A phenylalanine sits beside a proline in a loop of our target, at the edge of a set of strands carrying isoleucine, leucine and valine. This largely oily site belongs to a Clostridium protein containing the N-terminal domain of the ATP synthase F1 delta/epsilon subunit.

The target: MENSIKLIVSTPFKEHYNIDIKKIITESITGRIEILPKHSPLIAILKPALTEFEDINGEKHSFRSSKGLMEVTNNEVTIVCNNIENSN

The starting minibinder, 89 residues long: NNKSLSSLDEELNDKYFPRDKKLQKRIIKILDDIFDGLEENYEDPKDLKDELKKAEDLIEEKIDEMPGLMQKYLRILLRILKQWRKMVR

The two are predicted to dock like this:
């Protein structure tokens, strides 16, 4: 309950994820970022990299993205990028 | 064939708007260029604000020409850029 955050991941062609998760780890141009529930507001530029997240059941997922943007606000992570390849 | 089975709308979009593939490629290039510009190291915060405003204006100019799925994506991107511009300094 208190241990989840909403993840939305979109490209111009598809909404790839719209789920609750426990955490997400990704790579920004300034370094590695881990987002947990109730994280303070942030906007980051993402470089092409592997992003990993843990869903509410504790299962691990990953995807590779092109460069994009990540916004964290109101206990929600929104990632927009041009292309995504799913690993799961 | 590792296609998402939950994405029937993507399949229909490809079938019904085939000339949109050239438009899709062009908009992806424009979005790449926007992201490249935002990656630059701007010493003056006003230069980053200006780059964000340029990106917003370009998106607002193009958005009505796009298919509905792409419009939804562009509105999310536009919202993030506007929020970012407010947060700069």
């Amino acid at each position: 309950m208190e241990n989840s955050i909403k993840l939305i991941v979109s490209t111009p062609f598809k909404e790839h994820y719209n789920i609750d998760i426990k955490k997400i780890i990704t790579e920004s141009i300034t370094g590695r970022i881990e987002i947990l529930p109730k994280h303070s507001p942030l906007i980051a530029i993402l470089k092409p990299a592997l992003t990993e997240f843990e869903d509410i059941n504790g299962e691990k997922h990953s995807f590779r993205s092109s460069k994009g943007l990540m916004e964290v606000t109101n206990n929600e992570v929104t990632i927009v990028c041009n292309n995504i390849e799913n690993s799961n | 064939n590792n296609k998402s089975l939950s994405s029937l709308d993507e399949e229909l979009n490809d079938k019904y708007f085939p000339r949109d593939k050239k438009l899709q490629k062009r908009i992806i290039k424009i979005l790449d260029d926007i992201f490249d510009g935002l990656e630059e190291n701007y010493e003056d915060p006003k230069d980053l604000k200006d780059e964000l405003k340029k990106a917003e204006d370009l998106i607002e100019e193009k958005i009505d020409e796009m298919p509905g799925l792409m419009q939804k994506y562009l509105r999310i991107l536009l919202r993030i850029l506007k929020q970012w511009r407010k947060m700069v300094r």

Nothing here is measured in a lab: every structure and every outcome is computed.

The binder meets the site with two helices. Helix 2 runs past the target's F13, N82 and K67, while helix 4 covers the target's P12, V80 and I43. Each step makes one mutation in the reference, meaning the best design so far, and is judged against it.

With Y73→F in place, the modelled binder plausibly binds the target better. The tyrosine, on helix 4, lies against the target's S10, T11, P12 and V80 and hydrogen-bonds to the backbone of C81. Phenylalanine gives up C81 but keeps the rest, and the binder's I27 and L69 now reach the target's F13. Burying a hydroxyl means stripping away its water, a cost this hydrogen bond may not repay. The F73 design becomes the reference.

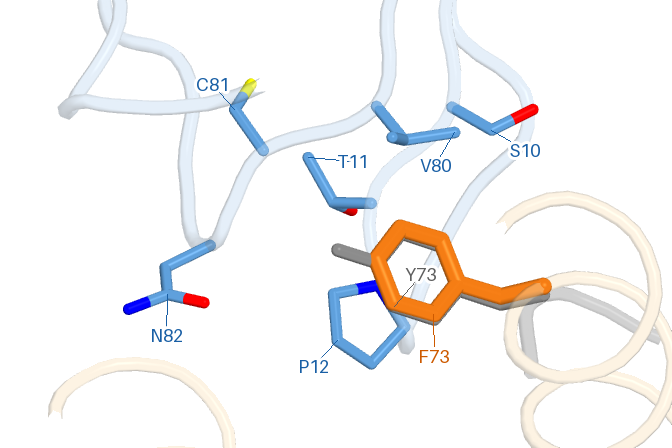
Y73→F near target S10, T11, P12, V80, C81 and N82, with the old side chain gray, the new one orange and target residues blue. Only one of the repeated predictions is pictured each time, with dashes for its possible hydrogen bonds; the text counts only contacts that most of the models share.

If Q24→Y is introduced, binding is expected to stay about the same. Either side chain rests on the target's F13 from helix 2. The binder's L8 gains a contact with that loop while its I27, L31 and M70 each lose one, so the ring seems only to reshuffle the packing. Q24 stays.

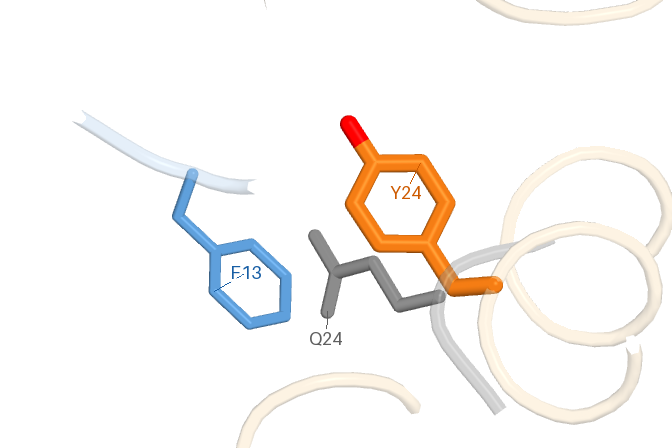
Q24→Y beside target F13.

In this binder, L31→V boosts predicted binding. Leucine touches the target's P12 and N82, and the shorter valine keeps only N82. Along the same helix, I28 gains a backbone hydrogen bond to target N82, and F35 trades that residue for target V80. A smaller side chain may let helix 2 settle more comfortably. V31 is carried forward.

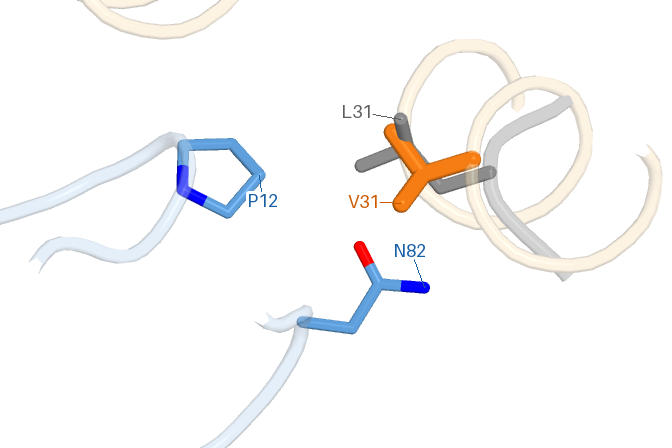
L31→V beside target P12 and N82.

According to the prediction, I80→Y makes the binder far worse at holding the target. The isoleucine on helix 4 nestles among the target's I43, E71 and V80. With tyrosine, the binder cannot be placed reliably, so there are no new contacts to read. A long ring with a polar tip probably does not fit here, and I80 is kept.

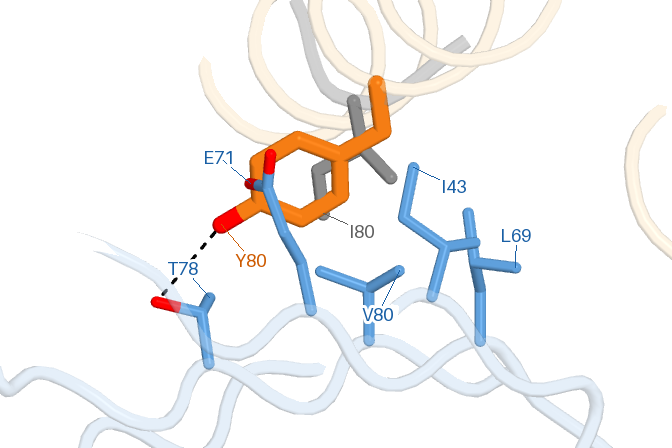
I80→Y among target I43, L69, E71, T78 and V80.

With F73→V, the modelled binder appears to bind less tightly. Valine still touches the target's T11 and P12 but loses S10 and V80, and the binder's I80 also slips off V80. New contacts from the binder's L38 and L69 do not compensate. Valine seems too short to span loop and strand, so F73 remains.

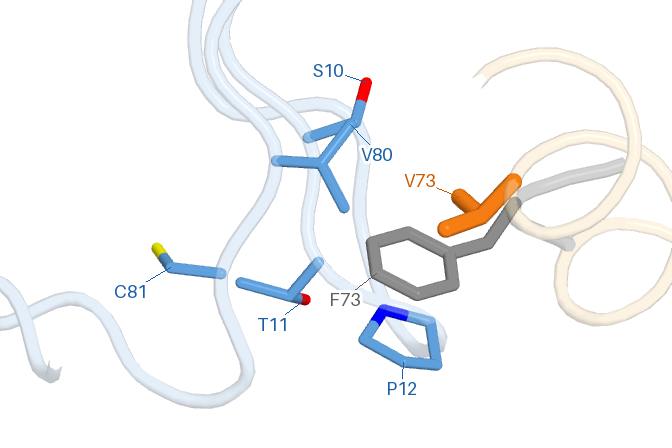
F73→V near target S10, T11, P12, V80 and C81.

W84→L badly undermines the computed interaction. The tryptophan on helix 4 spreads across the target's I43, I45 and L69, whereas leucine reaches only I43. The binder's L38 and I80 pick up the other two, but these scattered contacts apparently cannot replace one broad ring. The reference keeps W84.

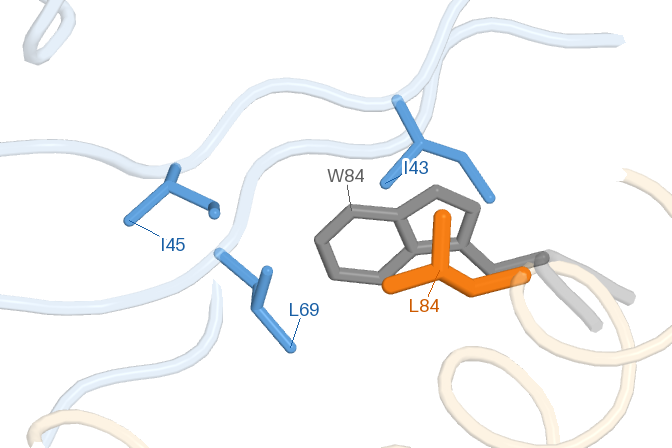
W84→L against target I43, I45 and L69.

With L81→F in place, the binder plausibly binds about the same, going by the prediction. On helix 4, leucine only grazes the target's L69, and phenylalanine makes fuller contact. Meanwhile the binder's F35 and I80 lose target V80 as its L77 gains it. Gains and losses may cancel, and L81 stays.

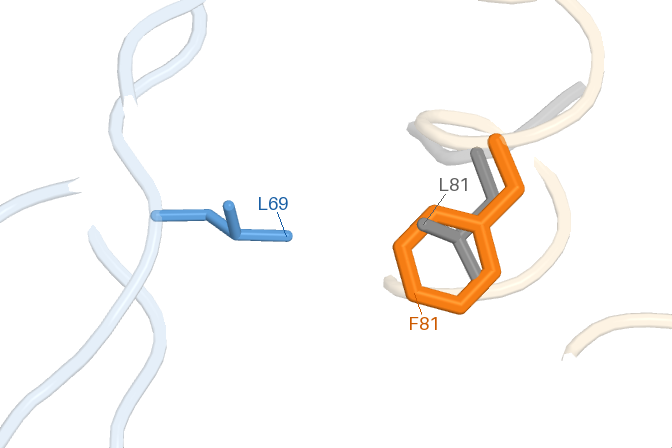
L81→F beside target L69.

If F35→H is introduced, binding is predicted to weaken. From helix 2, phenylalanine covers the target's K67, G68, L69, V80 and C81. Histidine holds only the first three, and the binder's I80 loses target I43. A polar ring is probably a poor match for this mostly nonpolar surface. The mutation is dropped.

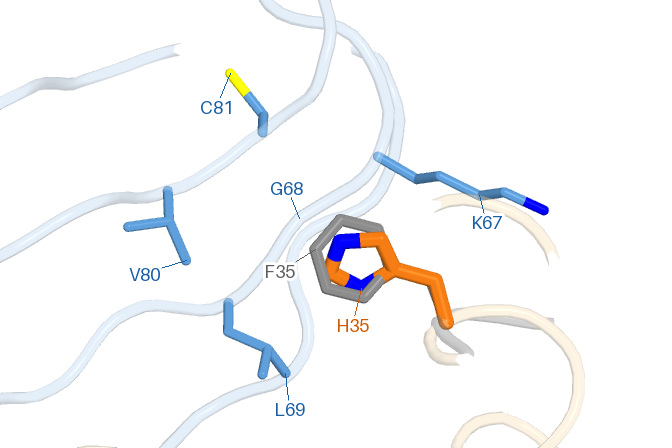
F35→H near target K67, G68, L69, V80 and C81.

In this binder, E40→D leaves predicted binding essentially unaltered. Neither acid makes a lasting contact with the target from this spot on helix 2, and the charge is unchanged, so the interface presumably has little to respond to. E40 stays.

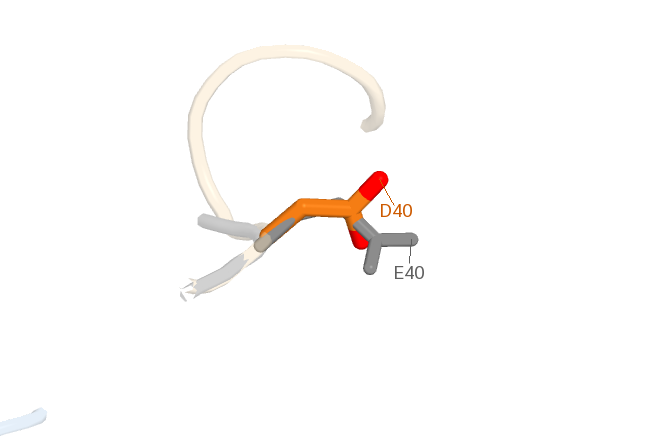
E40→D, with no target residue close enough to draw.

The prediction is that F73→E makes the binder much worse at holding the target. Glutamate hydrogen-bonds to the target's S10 and the backbone of E15, and touches T11, P12 and K14, but it lets go of V80. The new bonds likely cannot pay for putting a charge where an oily ring fits. F73 is retained.

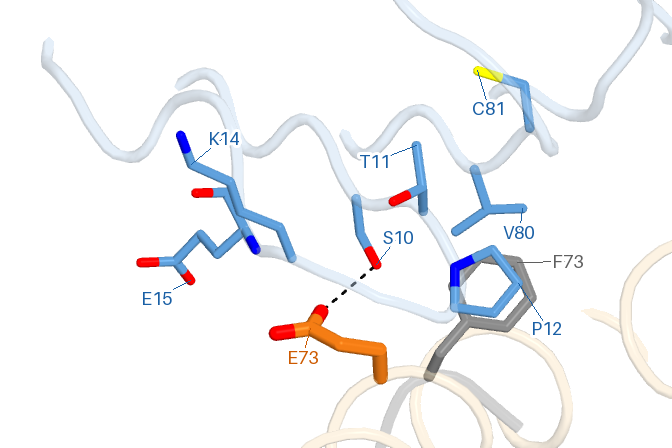
F73→E near target S10, T11, P12, K14, E15, V80 and C81.

With F35→V, the binder appears to grip more tightly in the computed complex. Valine touches just the target's K67 and G68, giving up L69, V80 and C81. The binder's D32 now leans on target K67, while its E39 loses a salt bridge there and its W84 loses target L69. These contacts do not readily explain the gain. Taken with the histidine result, it suggests that being nonpolar matters more here than having a ring. V35 joins the reference.

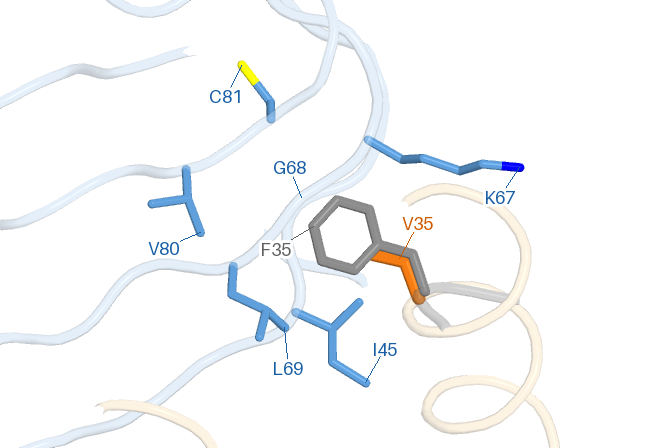
F35→V near target I45, K67, G68, L69, V80 and C81.

D36→E leaves the predicted interaction largely undisturbed. The aspartate on helix 2 forms a salt bridge with the target's K67, which the longer glutamate hardly brushes, and the binder's E39 gains target I45. Charge pairs open to water often add little, as may be true here. D36 stays.

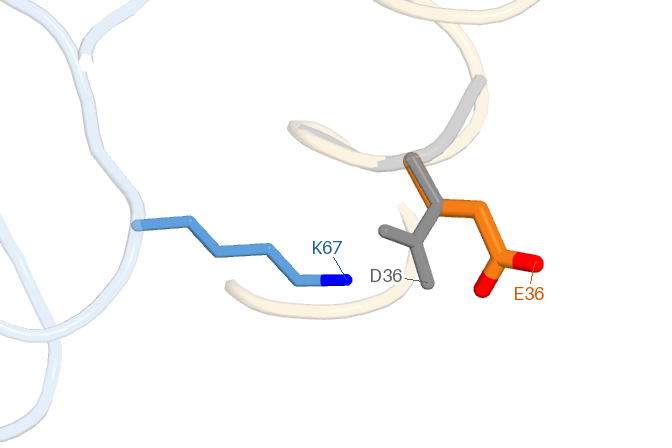
D36→E beside target K67.

With D32→A in place, modelled binding is plausibly the same. Alanine gives up the aspartate's contact with target K67 and its hydrogen bond to target N82. Further along helix 2, E39 regains its salt bridge to K67, which may offset the loss. The reference keeps D32.

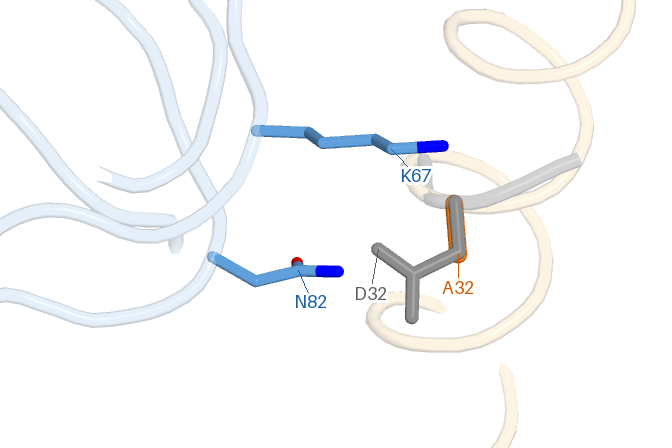
D32→A beside target K67 and N82.

If F73→Y is introduced, binding is expected to weaken. The restored hydroxyl again bonds to the backbone of target C81, and the ring keeps its other partners. This mirrors the first step, now with V31 and V35 present, and supports the idea that the hydroxyl costs more than it returns. F73 remains.

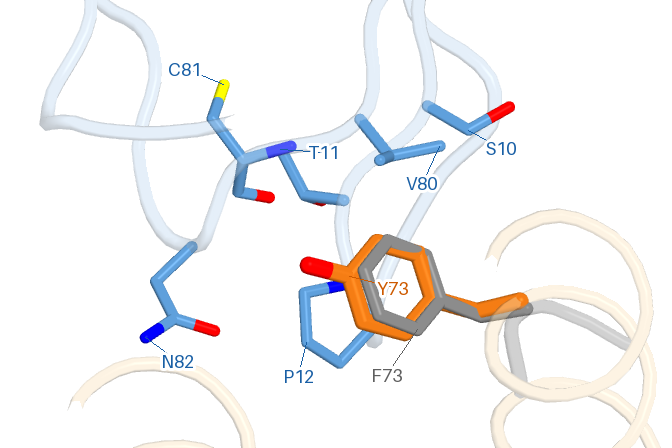
F73→Y near target S10, T11, P12, V80, C81 and N82.

In this binder, L38→V makes no clear difference to predicted binding. This helix 2 position switches from target L69 to target I45. The binder's E39 and Y42 also reach I45, and its W84 regains target L69. The same patch seems to be covered another way, and L38 stays.

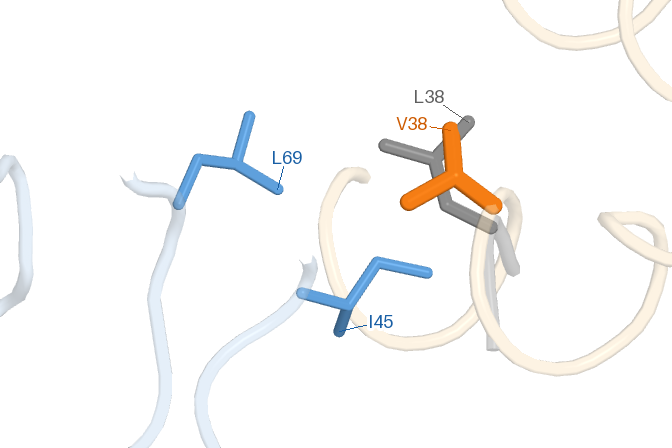
L38→V beside target I45 and L69.

According to the prediction, R79→M makes the binder no better or worse at holding the target. The arginine on helix 4 pairs with the target's E71, while methionine finds no stable partner. That salt bridge appears dispensable, though with nothing gained, R79 stays.

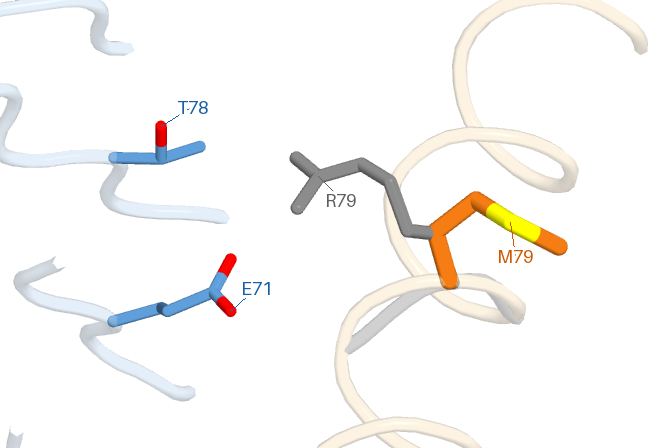
R79→M near target E71 and T78.

The best design overall carries L31→V/F35→V/Y73→F. It is predicted to bind far better than the start, with a confidently modelled interface.

Its sequence: NNKSLSSLDEELNDKYFPRDKKLQKRIIKIVDDIVDGLEENYEDPKDLKDELKKAEDLIEEKIDEMPGLMQKFLRILLRILKQWRKMVR

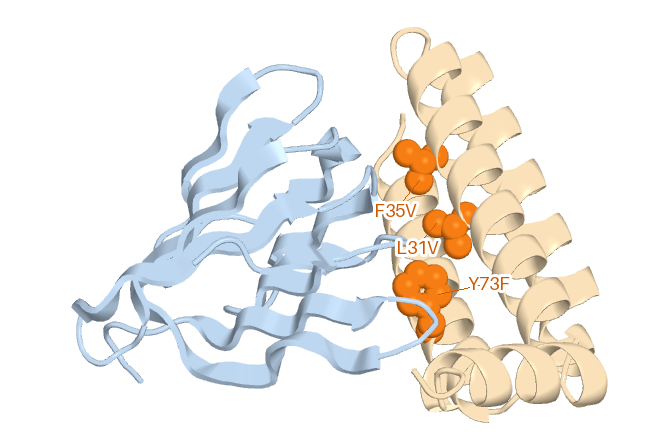
The final complex, with the target pale blue, the binder pale orange and the side chains changed by L31→V/F35→V/Y73→F as orange spheres.

For this target, the predictions favor a binder anchored by three hydrophobic side chains on helix 4. Position 73 wants a plain aromatic ring spanning the target's P12 and V80. Position 80 suits a compact, branched isoleucine between the target's I43 and V80, and position 84 a broad tryptophan over the target's I43 and I45. On helix 2, they favor small nonpolar side chains, with valine at 31 facing target N82 and at 35 facing target K67 and G68.

The polar contacts from binder positions 32, 36 and 79 can each be given up singly with little predicted effect, and extra rings at 24 or 81 bring no clear gain. What the predictions warn against is shrinking the anchors at 73 and 84, crowding position 80 with tyrosine, or putting polar groups at 35 and 73, even where they offer a hydrogen bond.